# A minibinder for an actinomycete glutaredoxin family protein

Target sequence: MTTVTLIGKPGCHLCEDARAVVDAVLAEFPGVGMLERSILDDPALHERYWDEIPVVMIDDAVHTIYRVDADRLRAALAAAQA

Starting binder sequence: DNDEEEDEEILRIIRYRINRFGTPEQREELLRLLDEGASIEELVWYFPFVMYDAYENGVISDEQMEEFLRVRAMIRAILAAR

The two are predicted to dock like this:
Amino acid sequence: MTTVTLIGKPGCHLCEDARAVVDAVLAEFPGVGMLERSILDDPALHERYWDEIPVVMIDDAVHTIYRVDADRLRAALAAAQA
Amino acid sequence: DNDEEEDEEILRIIRYRINRFGTPEQREELLRLLDEGASIEELVWYFPFVMYDAYENGVISDEQMEEFLRVRAMIRAILAAR
């Protein structure tokens, strides 16, 4: 099962923007899972990603940082499902 | 103290580059973050976001992006040493 993970933190406007794009794209891919993580809840995530949030991962690979492009995410998920 | 002097120098670097390469909205957002008393961590997060955005929009060259990455690494090392 392909899973998209959004790594961010509370109060992050770009993280909210990224979530909106991810939610919209994932509506087109009902078999793709969604996880949300906060750098405030996990010291390892904080150490790795604090200045790159929002981070969007597809499975174990970083797809993008800061901004999510719906077309690029859509293409990446289609490829992962092939 | 020494952290406060380092923060002032970090902020000088960030302000210079965001004022030079950021959009008008990004420059206004920096002022808002400063006025709200944003942490050094939040301000340092905002800096690479602006520079990545500038690079993707063709505002800065590959050479300027590489210079920024060195500055980012220096700032991260300063903060990690605390």
């Amino acid at each position: 099962m392909t899973t998209v993970t959004l790594i961010g933190k509370p109060g992050c406007h770009l993280c909210e923007d990224a979530r909106a794009v991810v939610d919209a794209v994932l509506a087109e891919f009902p078999g793709v899972g969604m996880l949300e993580r906060s750098i405030l809840d996990d010291p390892a995530l904080h150490e790795r990603y604090w200045d790159e949030i929002p981070v969007v991962m597809i499975d174990d690979a970083v797809h993008t940082i800061y901004r999510v492009d719906a077309d690029r995410l859509r293409a990446a998920l289609a490829a992962a499902q092939a | 103290d020494n952290d406060e002097e380092e923060d002032e120098e970090i902020l000088r670097i960030i302000r210079y580059r965001i004022n030079r390469f950021g959009t008008p909205e990004q420059r206004e957002e920096l002022l808002r973050l400063l006025d709200e008393g944003a942490s050094i961590e939040e301000l340092v997060w905002y800096f690479p976001f602006v520079m990545y955005d500038a690079y993707e929009n063709g505002v800065i060259s590959d050479e300027q992006m590489e210079e920024f990455l060195r500055v980012r690494a220096m700032i991260r090392a300063i903060l990690a040493a605390r």

The target was a glutaredoxin family protein from Actinomycetes, and the binder an 82-residue minibinder. The site was built mostly from the target's loops, including Trp50 to Ile53 and Tyr66 to Arg67, with Leu14, His46 and Ile65 contributed by helices and a strand. The binder met this mixture of hydrophobic and charged side chains with its helices 3 and 4.

All structures here, and every gain, loss or unchanged result, came from computation rather than experiment. Each mutant was made from the best design so far, called the working design, and compared with it.

## Helix 4 and the target's acidic loop

The first mutant, E42K+L79G, was expected to reduce affinity greatly. The binder's Glu42 had only grazed the target's Lys9, while Leu79 had rested against the target's Trp50. The mutant could not be placed on the target with confidence. Lysine may have repelled Lys9, and glycine removed a hydrophobic side chain and tends to loosen helices, but the two effects could not be separated.

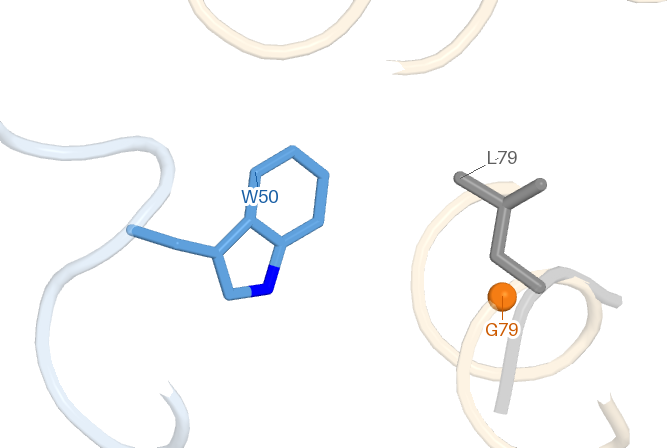
L79G laid onto the earlier design's pose near the target's Trp50, with the old side chain in gray, the new one in orange and target residues in blue. Only one of the repeated predictions is pictured each time, with dashes for its possible hydrogen bonds; only those that persist from model to model count as bonds in the text.

With R76L, computed binding went down sharply. The binder's Arg76 had lain against the target's Asp51 and formed a salt bridge with it. Leucine offers no charge to a carboxylate, which probably explained why no reliable complex emerged.

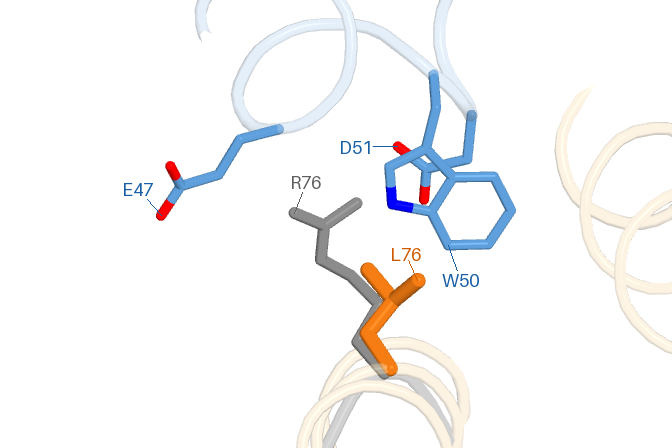
R76L laid onto the earlier pose, with the target's Glu47, Trp50 and Asp51.

R72G was predicted to be very harmful. The binder's Arg72 had bridged to both Asp51 and Glu52 of the target, and without it the binding mode became uncertain. Together with R76L, this suggested that the acidic loop needed both arginines, although glycine may also have weakened the helix.

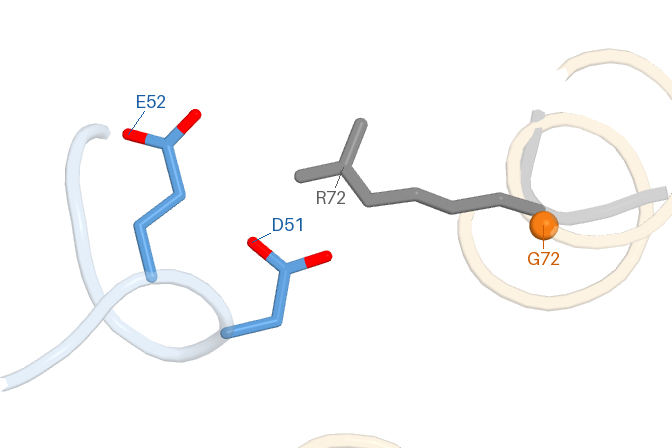
R72G laid onto the earlier pose, with the target's Asp51 and Glu52.

## The aromatic face of helix 3

The W45E mutant was expected to be a much weaker binder. The binder's Trp45 had nestled among the target's Leu14, Asp51, Ile53 and Tyr66, and hydrogen-bonded to the Ile53 backbone. The mutant had no dependable pose. Glutamate lacks a ring NH to donate, and would have put negative charge into a partly hydrophobic pocket beside Asp51.

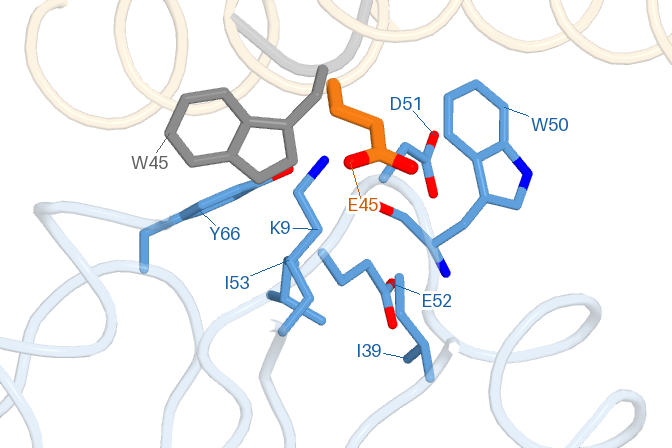
W45E laid onto the earlier pose, with target residues including Asp51, Ile53 and Tyr66.

For F49R+L79S, computed binding fell a long way. The binder's Phe49 had covered the target's Leu14, Tyr66 and Arg67, and Leu79 had touched the target's Trp50. Both hydrophobic side chains became polar, and the new arginine may have been repelled by Arg67. Either change could have left the complex as poorly defined as it was.

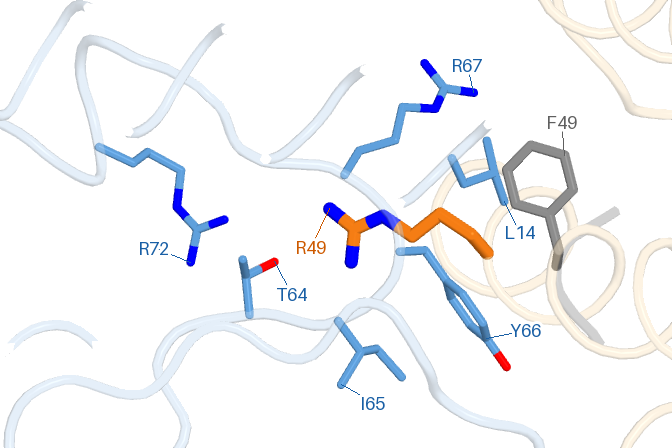
F49R, with target residues including Leu14, Tyr66 and Arg67.

Y52L+R76Y was expected to reduce affinity severely. The binder's Tyr52 had leaned on the target's Ile65 and Tyr66, and the mutant gave no trustworthy pose. Since tyrosine cannot replace Arg76's salt bridge to the target's Asp51, that loss might have sufficed, leaving the effect of Leu52 unknown.

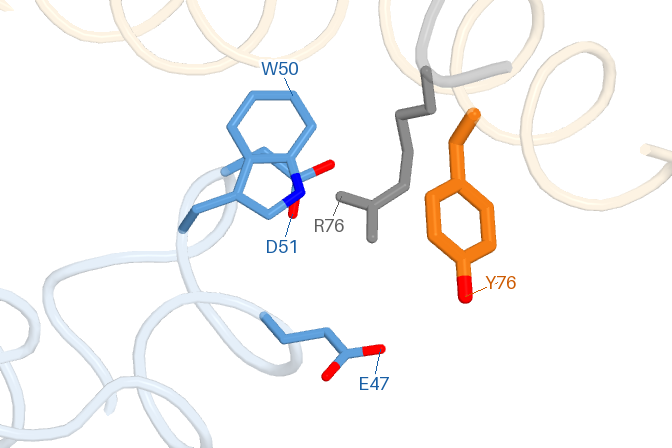
R76Y, with the target's Glu47, Trp50 and Asp51.

Y52H was predicted to be helpful. The binder's His52 sat against the target's Ile65 and Tyr66 just as tyrosine had. A smaller, more polar ring evidently served here, though the unchanged contacts did not explain the gain. This mutant became the working design.

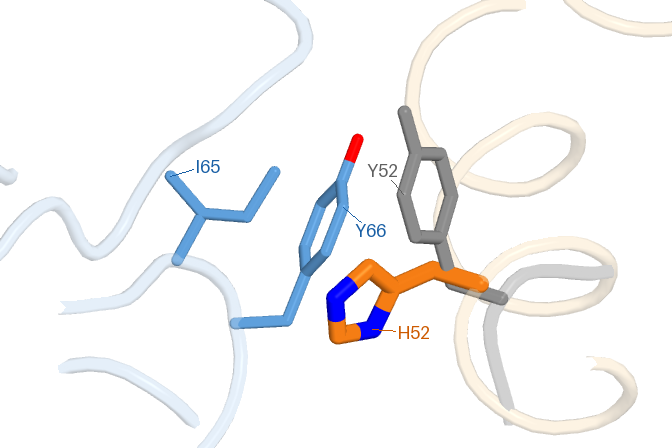
Y52H, with the target's Ile65 and Tyr66.

## Helix 3 and its polar contacts

E42D was expected to enhance affinity. The binder's Glu42 had made no lasting contact in the working design, whereas Asp42 formed a salt bridge with the target's Lys9. The shorter side chain presumably held the same charge in a better position. Asp42 was carried forward alongside His52.

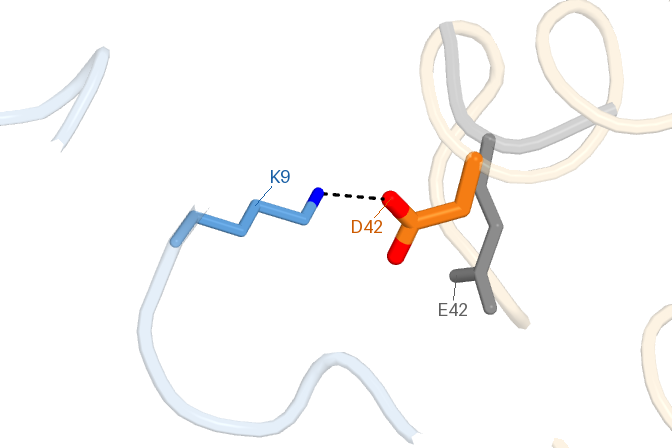
E42D, with the target's Lys9.

Computed binding went down steeply with E41Y. The binder's Glu41 had hydrogen-bonded to the target's His46 and packed against both His46 and Trp50. Tyrosine kept only the Trp50 contact, suggesting that ring packing could not make up for losing the histidine.

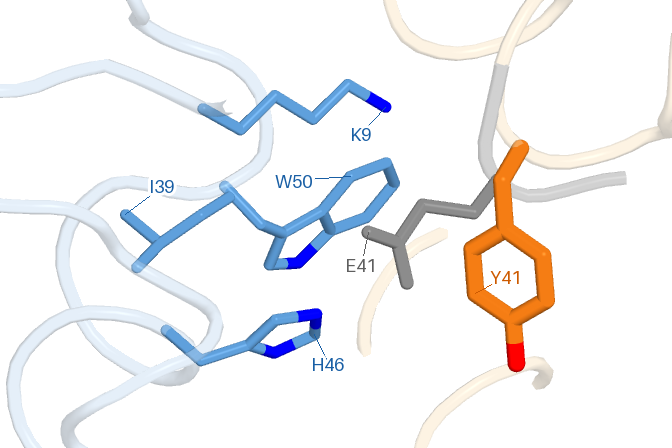
E41Y, with the target's Lys9, Ile39, His46 and Trp50.

The Y46H mutant was expected to be a far weaker binder. The binder's Tyr46 had no persistent contact with the target, yet replacing it left the complex unresolved. The contacts did not explain this; the tyrosine may have supported the binder's own fold.

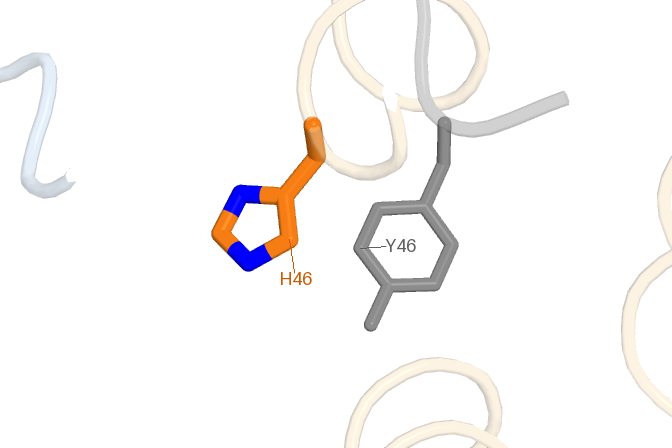
Y46H laid onto the earlier pose, with no target residue close enough to be drawn.

W45H was predicted to be harmless, with no clear gain. The binder's His45 kept the hydrogen bond to the target's Ile53 backbone and still packed against Asp51 and Ile53. It no longer reached the target's Leu14 or Tyr66, and the binder's Arg76 lost a contact it had by then made with Trp50. Set beside W45E, this suggested that a ring bearing an NH donor mattered more than tryptophan's full bulk. The working design kept Trp45.

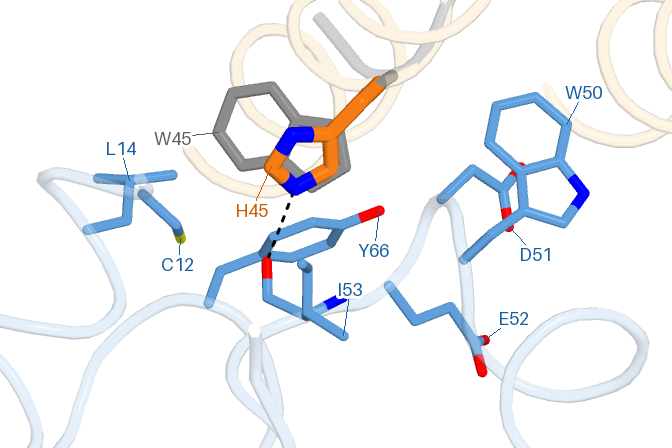
W45H, with target residues including Leu14, Asp51, Ile53 and Tyr66.

E41Y+D53E was expected to reduce affinity greatly. The binder's Glu53 preserved the salt bridge that Asp53 had made with the target's Arg67, while Tyr41 again lost the target's His46. E41Y alone had already caused a large predicted drop, so little could be concluded about D53E.

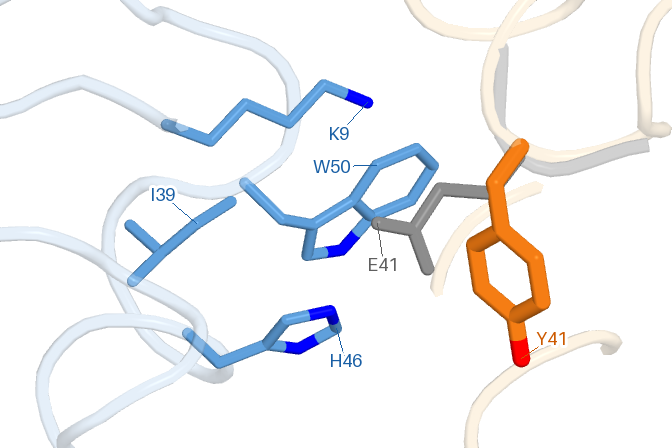
E41Y in the double mutant, with the target's Lys9, Ile39, His46 and Trp50.

E41Q was predicted to be very harmful. The binder's Gln41 made no hydrogen bond to the target's His46 and only brushed Trp50, from which the binder's Arg76 also withdrew. Glutamine is nearly the same shape as glutamate, so the charged carboxylate itself appeared to matter.

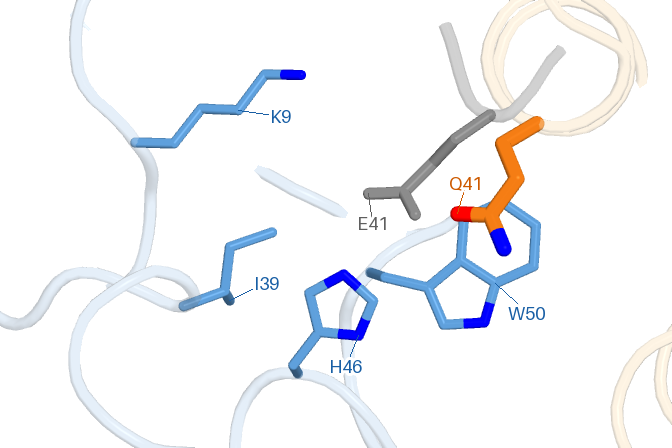
E41Q, with the target's Lys9, Ile39, His46 and Trp50.

With D42G, computed binding dropped heavily. The salt bridge to the target's Lys9 disappeared, as did the contact between the binder's Arg76 and the target's Trp50. The result supported a role for Asp42, though glycine's flexibility within a helix may have added to the cost.

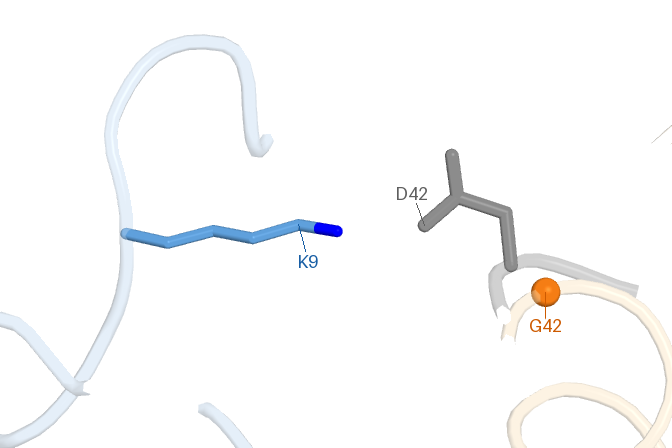
D42G, with the target's Lys9.

The D53K mutant was expected to be a much weaker binder. The binder's Asp53 had paired with the target's Arg67, and after the charge reversal no convincing pose remained. Lysine probably did more than remove an attraction, since it put two positive charges close together.

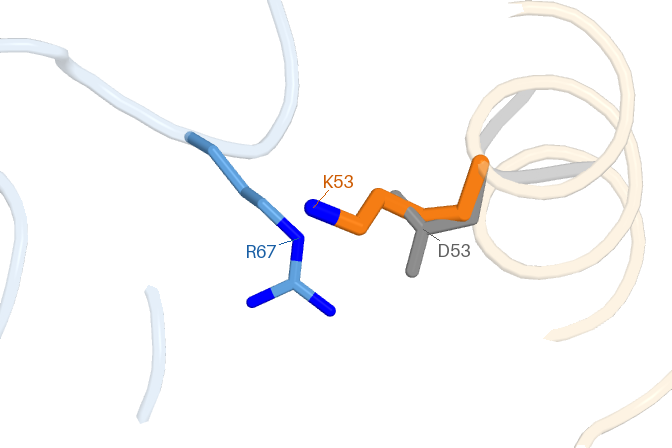
D53K laid onto the earlier pose, with the target's Arg67.

## Outside the contact surface

Y16E+E66A was expected to enhance affinity. Neither binder position, 16 in helix 1 or 66 in helix 4, touched the target consistently before or after, so the contacts offered no explanation. An effect on the binder's fold was possible, but neither substitution could be credited alone. Both entered the working design.

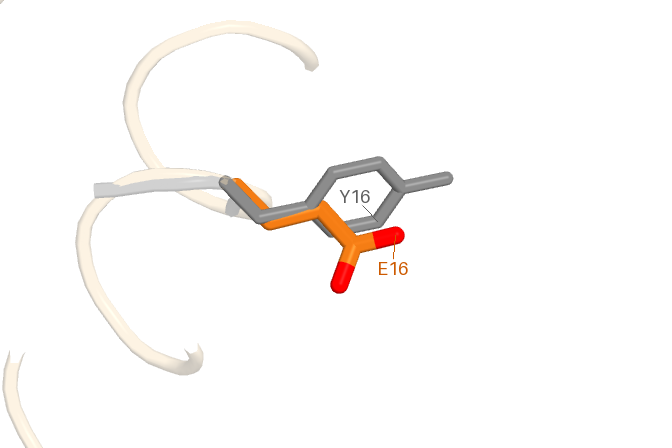
Y16E, with no target residue close enough to be drawn.

## Where helices 3 and 4 meet the target's loops

H52R+R76Y was predicted to be severely harmful. The binder's His52 had packed against the target's Ile65 and Tyr66. Arg76 by now touched the target's Trp50, bridged to Asp51 and hydrogen-bonded to the Glu47 backbone. The mutant could not be positioned reliably, as with every replacement of Arg76, so the effect of Arg52 stayed unknown.

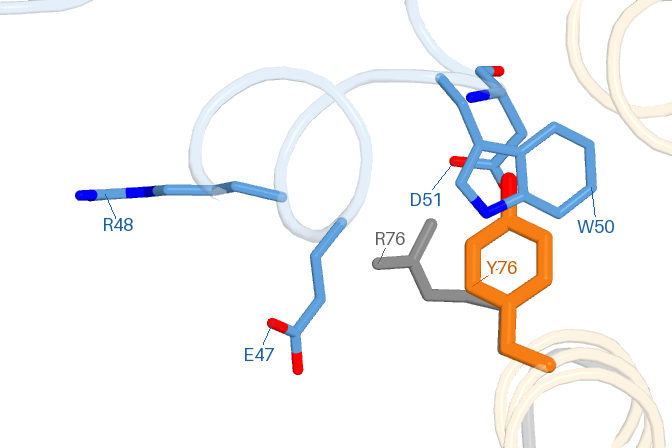
R76Y laid onto the earlier pose, with the target's Glu47, Arg48, Trp50 and Asp51.

Computed binding went up with P48A. The binder's Pro48 had pressed against the target's Asp51, whereas alanine only skimmed Asp51 and Tyr66. Elsewhere, the binder's Arg72 gained packing against the target's Glu52, and Arg76 gained a hydrogen bond to the target's Arg48 backbone. Removing a proline from helix 3 may have let the binder settle more closely onto this loop. The salt bridge from the binder's Asp53 to the target's Arg67 was lost, so it appeared dispensable. Ala48 joined the working design.

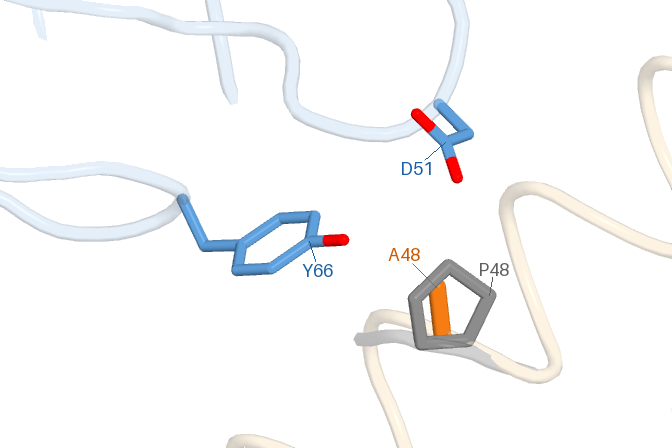
P48A, with the target's Asp51 and Tyr66.

E41D+R72L was expected to reduce affinity. The binder's Asp41 still touched the target's Trp50 but lacked the hydrogen bond to His46, perhaps being too short. Leu72 lost both salt bridges and only grazed the target's Asp51. The binder's Arg76 also lost its backbone hydrogen bonds, and Trp45 its contact with the target's Tyr66, although the bridge to Arg67 returned. Either substitution could have been responsible, and neither was kept.

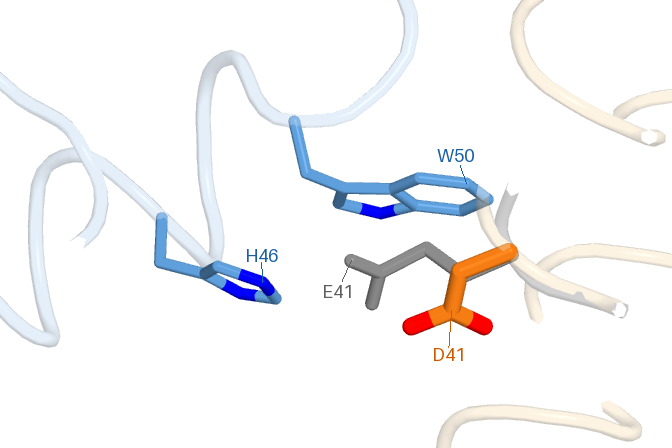
E41D, with the target's His46 and Trp50.

## The whole interface

The best design overall carried Y16E+E42D+P48A+Y52H+E66A. It was expected to be a far stronger binder than the starting design, and its interface was modelled with confidence.

Final binder sequence: DNDEEEDEEILRIIRERINRFGTPEQREELLRLLDEGASIEDLVWYFAFVMHDAYENGVISDEQMAEFLRVRAMIRAILAAR

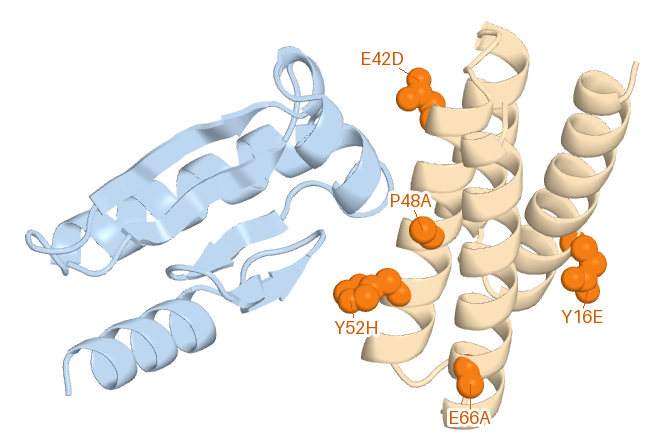
The final complex, with the target in pale blue, the binder in pale orange and the side chains that differ from the start as orange spheres.

The predictions favored a binder that answered the target's charges precisely. Arginines at binder positions 72 and 76 served the target's Asp51 and Glu52, with Arg76 also gripping the backbone of Glu47 and Arg48. Binder position 41 did best with glutamate facing the target's His46, and position 42 with aspartate facing Lys9.

At the center, they favored a ring at binder position 45, tryptophan or histidine, able to hydrogen-bond to the target's Ile53 backbone. Histidine was preferred to tyrosine at position 52, and alanine to proline at 48. The binder's Phe49 covered the target's Leu14, Tyr66 and Arg67, while Val44 and Leu79 lay against Trp50, though none of these three was tested alone.

The predictions argued against removing either arginine, putting glutamate at binder position 45 or lysine at 53, and losing the carboxylate at 41 or 42. They also favored keeping the binder's Tyr46, even though it made no steady contact with the target.